User: The target is rubrerythrin from Dictyoglomus: MLRMFSSQDLLEMAMHIEEEGERFYKLMESKVEDENLKRLFNYLAVEEQRHALTFKEIYSQIEKEGFISAYPDEEANKYLHAFVDSQVFIDWDKLSSRTVWNLMEVLDLAIGLEKDSILFYYEMEKYIPEKDKVVLHEIIKQEKAHLSQLTEFKKGIKS

The starting minibinder is: MSEVEETIEKIKEGIKEGKSPQEIFEENKDFLIENPESLLEIMEALLDDDEELKKLAREQYERIPKSPRVRLFFGLMAFFKVVALIKKIQAQ

Computed backbone of the complex, before any changes:
Amino acid sequence: MLRMFSSQDLLEMAMHIEEEGERFYKLMESKVEDENLKRLFNYLAVEEQRHALTFKEIYSQIEKEGFISAYPDEEANKYLHAFVDSQVFIDWDKLSSRTVWNLMEVLDLAIGLEKDSILFYYEMEKYIPEKDKVVLHEIIKQEKAHLSQLTEFKKGIKS
Amino acid sequence: MSEVEETIEKIKEGIKEGKSPQEIFEENKDFLIENPESLLEIMEALLDDDEELKKLAREQYERIPKSPRVRLFFGLMAFFKVVALIKKIQAQ
Repeated sequence: MLRMFSSQDLLEMAMHIEEEGERFYKLMESKVEDENLKRLFNYLAVEEQRHALTFKEIYSQIEKEGFISAYPDEEANKYLHAFVDSQVFIDWDKLSSRTVWNLMEVLDLAIGLEKDSILFYYEMEKYIPEKDKVVLHEIIKQEKAHLSQLTEFKKGIKS
Repeated sequence: MSEVEETIEKIKEGIKEGKSPQEIFEENKDFLIENPESLLEIMEALLDDDEELKKLAREQYERIPKSPRVRLFFGLMAFFKVVALIKKIQAQ
């Protein structure tokens, strides 16, 4: 039977979102001059890397327990590769070509990323095994803390 | 003929010609990325002969949060699965 969204599909996307997030924060860190913001972006990049490893572990456990979707993994990887090539979540060509960076714009991009991750992970919760929901909820809690840190930093700049 | 109807016909033709899901996506990429709300209509048109799959696609897609980026991710994932399924059915 066709399933549009398997737990395996969603975990592969989650790993991708976190890997793109790590790359984004490393790029943003290289573009800003404020030392406190550089430290925040470095911290956020490390957190995204940790989350990617956590999703990878859940993915590998699902394979061992046989909770795999009905379609071949090779086909799934090919389709997910098309997502990456499209740069749908982050337009790396557009970001890489920029020569002028507004600090407020950098923060707005980061905030948008965190919001979208939170929304994705809440929907993902509906598709993963019960035993893994505690770990996912911890990641969501951390993403919400990241959103708070970014919005507080943004408010400090405006004042 | 609307842009979405034109895109549907291009996708159907690409499937009949044996193009890969990636080739079909790349040929229609600008429209698909810029119009995530059209992904459901496209999938339903591709599944036109299977009311059960159309209903399944609609139900699962409509549960996605309304963030455009999140809908685009889920929509493209579902799109690739639908194209792969139809290619498999047509190869039988």

Where do they meet?

Reply: The site includes the target's N-terminal loop, helical residues such as Tyr79, Phe83, Phe120 and Glu123, and loop residues Val88 and Phe89. All structures and binding outcomes here are computed, not measured.

User: How do the binder edits Phe74→Arg and Lys81→Val affect recognition of the target?

Reply: In helix 5, Phe74 rests against target Phe5, Leu10, Phe120 and Glu123, while Lys81 pairs with target Asp9 and touches target Tyr71. Predicted recognition suffers greatly. No reliable pose emerges, plausibly because a charge enters a greasy pocket and a salt bridge disappears. The start remains the incumbent, the best design so far.

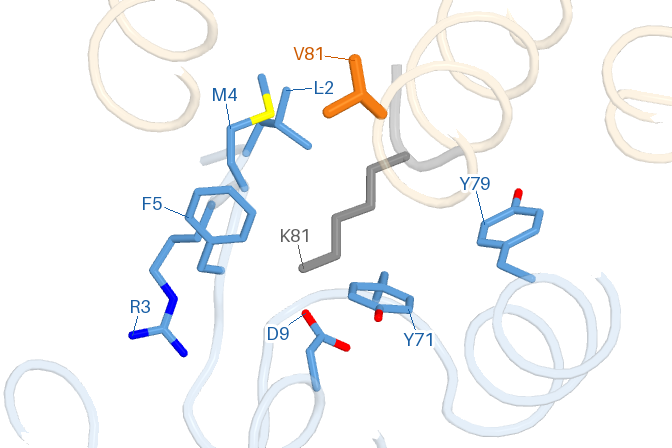
Lys81→Val overlaid on the earlier pose near target Asp9 and Tyr71, with the old side chain gray, the new orange and target residues blue. Here and below, any dashes link polar atoms that lie close in one sampled model; the description keeps to bonds found in a majority of the models.

User: Do Pro21→Glu and Leu56→Tyr leave binding intact?

Reply: Pro21 in helix 2 touches target Tyr79, and Leu56 in helix 4 grazes target Leu2. Predicted binding is essentially untouched. Glu21 forms a salt bridge with target Lys78 and Tyr56 meets target Met4, perhaps offsetting packing lost at target Tyr79 and Met13. Neither edit is kept.

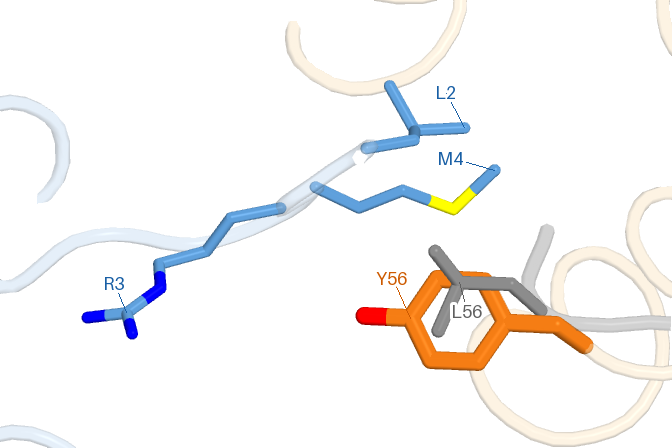
Leu56→Tyr beside target Leu2, Arg3 and Met4.

User: Will Leu76→Met and Leu85→Phe let the binder engage more strongly?

Reply: In helix 5, Leu76 lies against target Phe83 and Leu85 brushes target Leu2. The candidate is expected to engage about as strongly, so the incumbent stays. Met76 keeps its partner and Phe85 settles against target Leu2, suggesting room for other hydrophobic shapes.

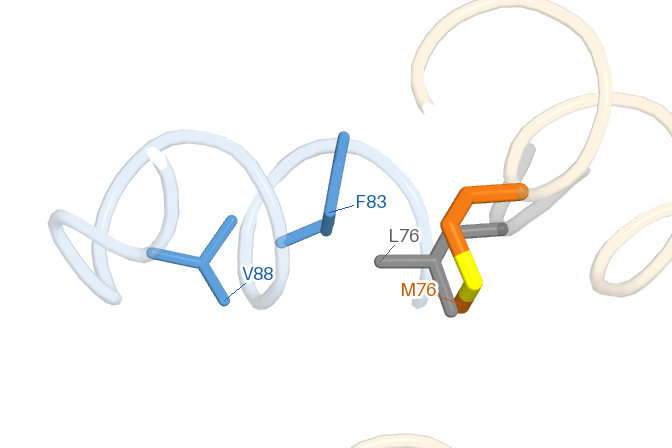
Leu76→Met beside target Phe83 and Val88.

User: Is binding worse or better with Val70→Lys and Leu72→Met?

Reply: These helix 5 residues contact target Leu119 and Val88, respectively. Predicted binding is worse, and both edits are dropped. There is no dependable pose to interpret, though lysine may be a poor partner for leucine.

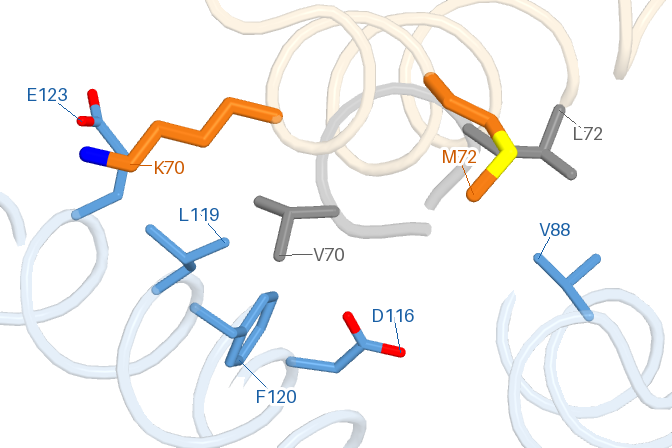
Val70→Lys and Leu72→Met near target Val88 and Leu119.

User: What do Phe73→Asp and Phe80→Trp do to the strength of the complex?

Reply: On helix 5, Phe73 nestles among target Met13, Phe83, Val88 and Phe89, and Phe80 covers target Tyr79 and Ala82. The modelled complex weakens sharply, with no convincing pose, so the incumbent stands. Burying aspartate is probably costly, and tryptophan may add crowding.

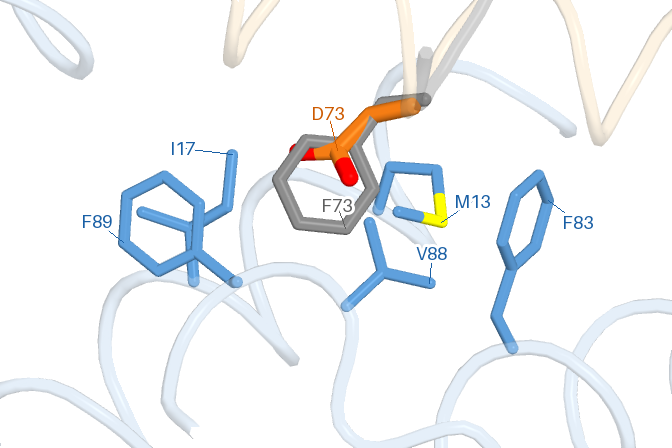
Phe73→Asp overlaid on the earlier pose among target Met13, Phe83, Val88 and Phe89.

User: How does recognition respond to Phe73→Leu and Leu76→Ser?

Reply: Phe73 occupies that hydrophobic patch, sharing target Phe83 with binder Leu76. Predicted recognition suffers badly, and the candidate is discarded. Its placement is uncertain, but two smaller side chains, one polar, probably leave the patch underfilled.

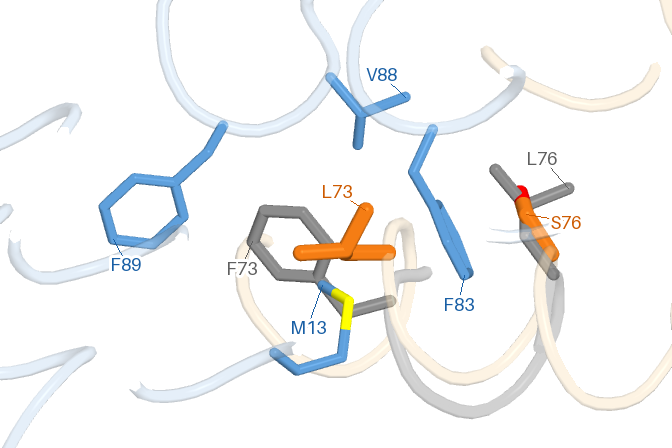
Phe73→Leu and Leu76→Ser overlaid on the earlier pose near target Phe83, Val88 and Phe89.

User: Does binding survive Leu56→Ser and Ser67→Asn?

Reply: Leu56 only skims target Leu2, as loop residue Ser67 does target Asp116 and Leu119. Yes, predicted binding improves, and this becomes the incumbent. Both new residues still make only glancing contact. Elsewhere, binder Val70 gains target Glu123 and binder Phe73 gains target Asp116, while other packing is lost. These shifts do not clearly explain the improvement.

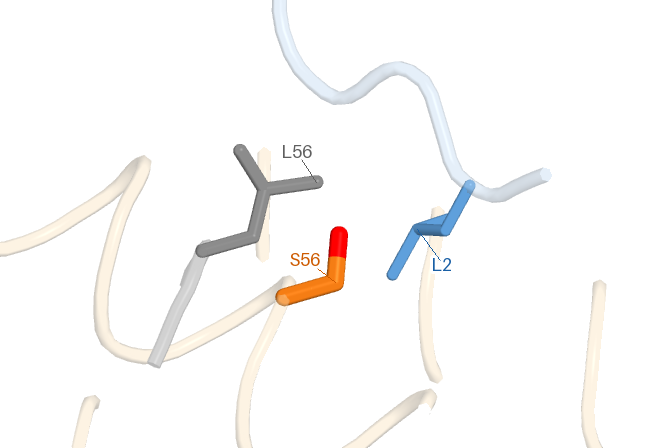
Leu56→Ser beside target Leu2.

User: Will the binder hold more strongly with Phe25→Asp and Ala57→Glu?

Reply: Phe25 in helix 2 meets target Ser86, and Ala57 in helix 4 meets target Met4. No, the binder is predicted to hold far less strongly, and neither edit is kept. No trustworthy pose appears; carboxylates likely suit these packing positions poorly.

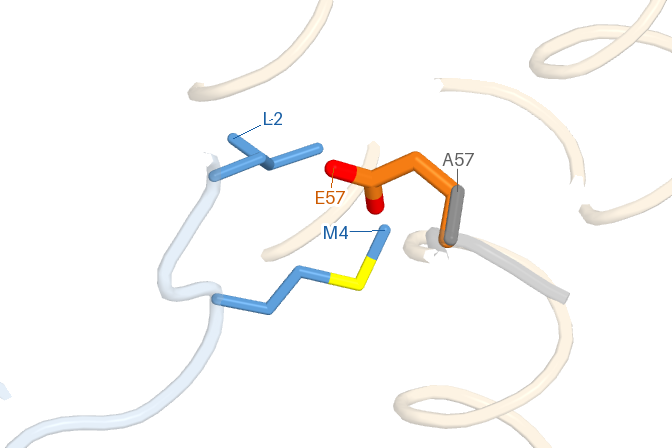
Ala57→Glu overlaid on the earlier pose near target Leu2 and Met4.

User: Is binding to the target worse or better with Pro65→Arg and Phe74→Leu?

Reply: Loop residue Pro65 leans on target Glu123, which also borders the pocket holding binder Phe74. Computed binding is much worse, without a credible pose, so the incumbent stays. Losing proline's rigidity, the aromatic ring or both could be responsible.

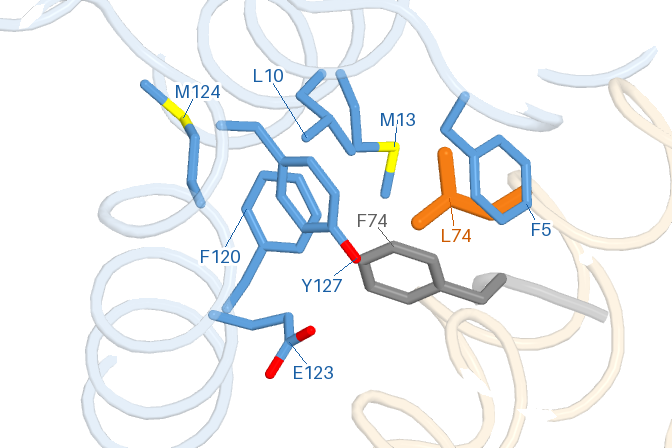
Phe74→Leu among target Phe5, Leu10, Phe120 and Glu123.

User: What happens to the strength of the complex with Met77→Phe and Ala78→Leu?

Reply: In helix 5, Met77 contacts target Phe5, Leu10 and Met13, and Ala78 contacts target Met4 and Phe5. Nothing notable is predicted, and the incumbent remains. Phe77 adds partners including target Tyr79 and Leu80 but loses target Leu10, while Leu78 retains only target Met4. The gains and losses may cancel.

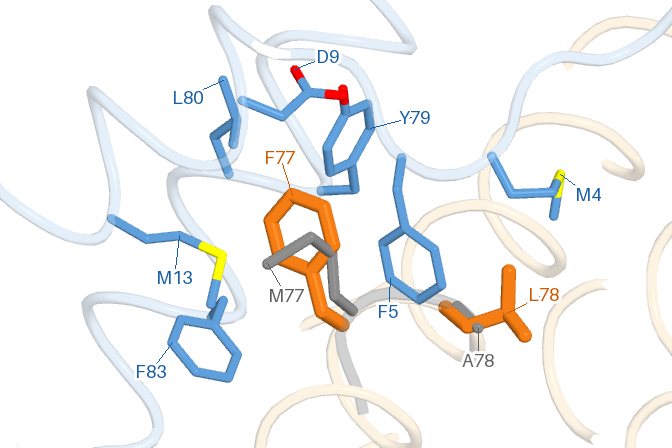
Met77→Phe and Ala78→Leu near target Met4, Phe5, Tyr79 and Phe83.

User: What effect do Gln22→Gly and Val70→Thr have on recognition?

Reply: Gln22 in helix 2 lies against target Ala82 and Asp85, and Val70 against target Leu119 and Glu123. Predicted recognition suffers, so both edits are dropped. Gly22 merely grazes target Tyr79, as Thr70 does target Phe120. Removing one side chain and making another polar probably sacrifices useful packing.

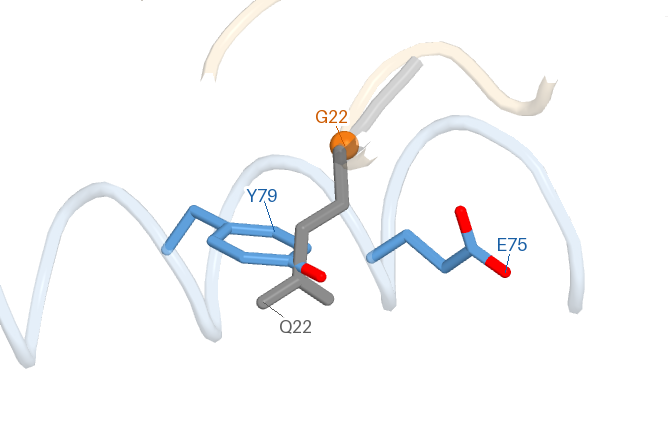
Gln22→Gly near target Glu75 and Tyr79, with the old binder overlaid on the new pose.

User: Is binding preserved with Ala78→Leu and Phe80→Leu?

Reply: Ala78 touches target Met4 and Phe5, and Phe80 touches target Tyr79, Ala82 and Phe83. Yes, predicted binding improves greatly, making this the incumbent. Binder Leu80 keeps the same partners, Leu78 rests on target Met4, and binder Ile64 shifts from target Phe5 to Met4. Leucine may fit position 80 more comfortably, but neither edit is tested alone, so the credit belongs to the pair.

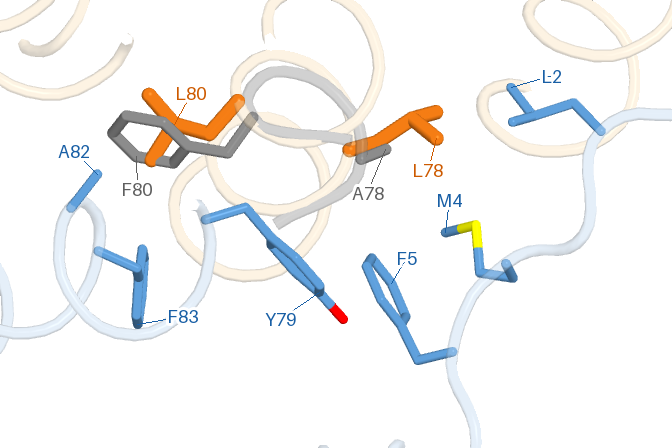
Phe80→Leu and Ala78→Leu near target Met4, Tyr79, Ala82 and Phe83.

User: Will Phe73→Ser and Phe74→Leu give stronger engagement?

Reply: Phe73 now contacts target Phe83, Val88, Phe89, Asp116 and Phe120, while Phe74 keeps its original pocket. No, predicted engagement is far weaker, and the incumbent stands. Ser73 touches only target Met13, and Leu74 meets target Phe5, Met13 and Phe120. The smaller residues probably cannot fill the space left by the rings.

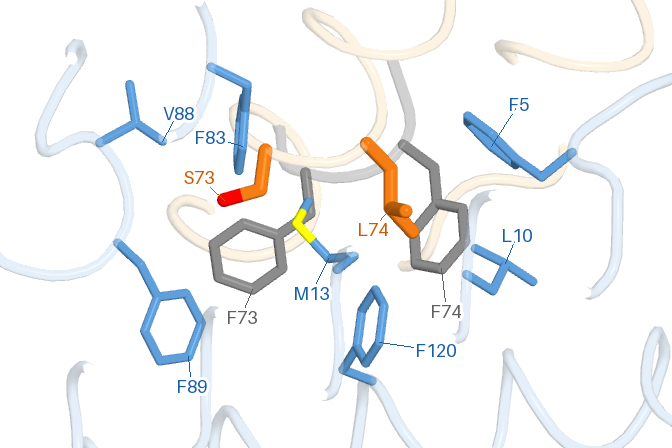
Phe74→Leu and Phe73→Ser among target Phe5, Met13, Phe83 and Phe120.

User: Is binding worse or better with Phe74→Met and Lys81→Ile?

Reply: Phe74 sits among target Phe5, Leu10, Phe120 and Glu123. Lys81 now hydrogen-bonds to the backbone of target Arg3 and Met4 and touches target Tyr79. Predicted binding is far worse, so neither edit is kept. The binder adopts a different pose, with Met74 on target Met13, His16 and Ile17, and Ile81 on target Phe89 and Ile90. This suggests that one or both original residues help position helix 5.

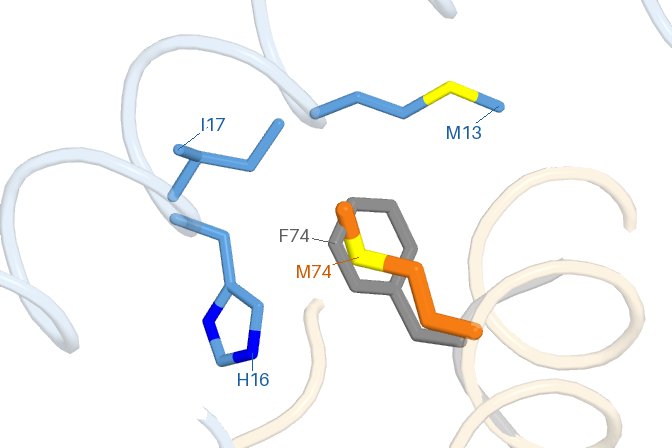
Phe74→Met near target Met13, His16 and Ile17, with the old binder overlaid on the new pose.

User: What do Phe73→Trp and Leu85→Val do to the complex's strength?

Reply: Phe73 fills its largely aromatic patch, and Leu85 rests on target Leu2. The edits weaken the modelled complex and are dropped. Trp73 keeps most partners but trades target Val88 for Leu119, and Val85 switches to target Tyr71. The larger ring may fit less well, or valine may be too short to hold the target's N-terminus.

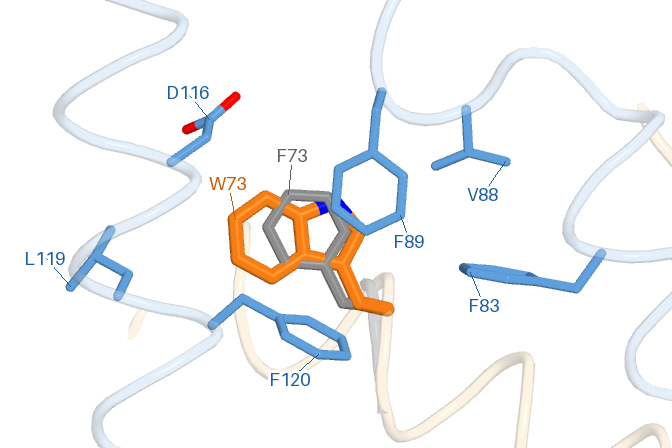
Phe73→Trp among target Phe83, Val88, Phe89, Leu119 and Phe120.

User: Which design comes out best overall?

Reply: The incumbent carrying Leu56→Ser, Ser67→Asn, Ala78→Leu and Phe80→Leu has a confidently modelled interface and is predicted to bind far better than the start. Its sequence is: MSEVEETIEKIKEGIKEGKSPQEIFEENKDFLIENPESLLEIMEALLDDDEELKKSAREQYERIPKNPRVRLFFGLMLFLKVVALIKKIQAQ

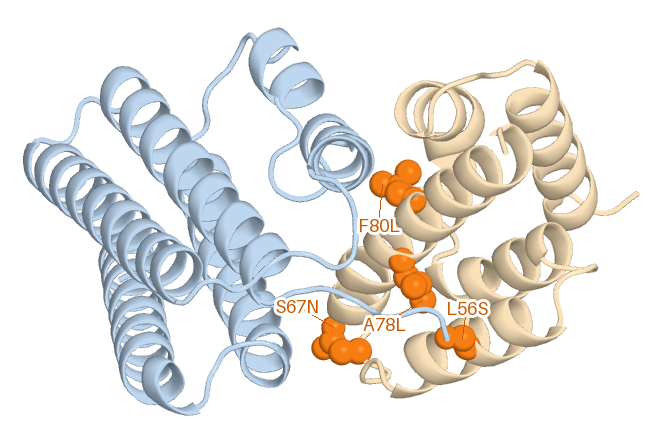
The final complex, with the target pale blue, the binder pale orange and side chains that differ from the start as orange spheres.

User: What does this target want from a binder?

Reply: The predictions favor a hydrophobic face on helix 5, with phenylalanine at 73 and 74 against the target's aromatic and aliphatic residues. Every candidate replacing either fares worse, though always alongside a second edit. Binder Val70, Leu76 and Met77 extend that face, with some apparent hydrophobic latitude at 76 and 77, and leucines at 78 and 80 are favored together.

Around it, the best model has polar side chains. Binder Ser56, Gln60 and Lys81 hydrogen-bond to the target's N-terminal backbone, binder Gln22 hydrogen-bonds to target Asp85, and binder Arg69 forms a salt bridge with target Asp116. The predictions argue against putting charges into the hydrophobic face, resizing the two central rings, or giving up the contacts of binder Gln22 and Lys81.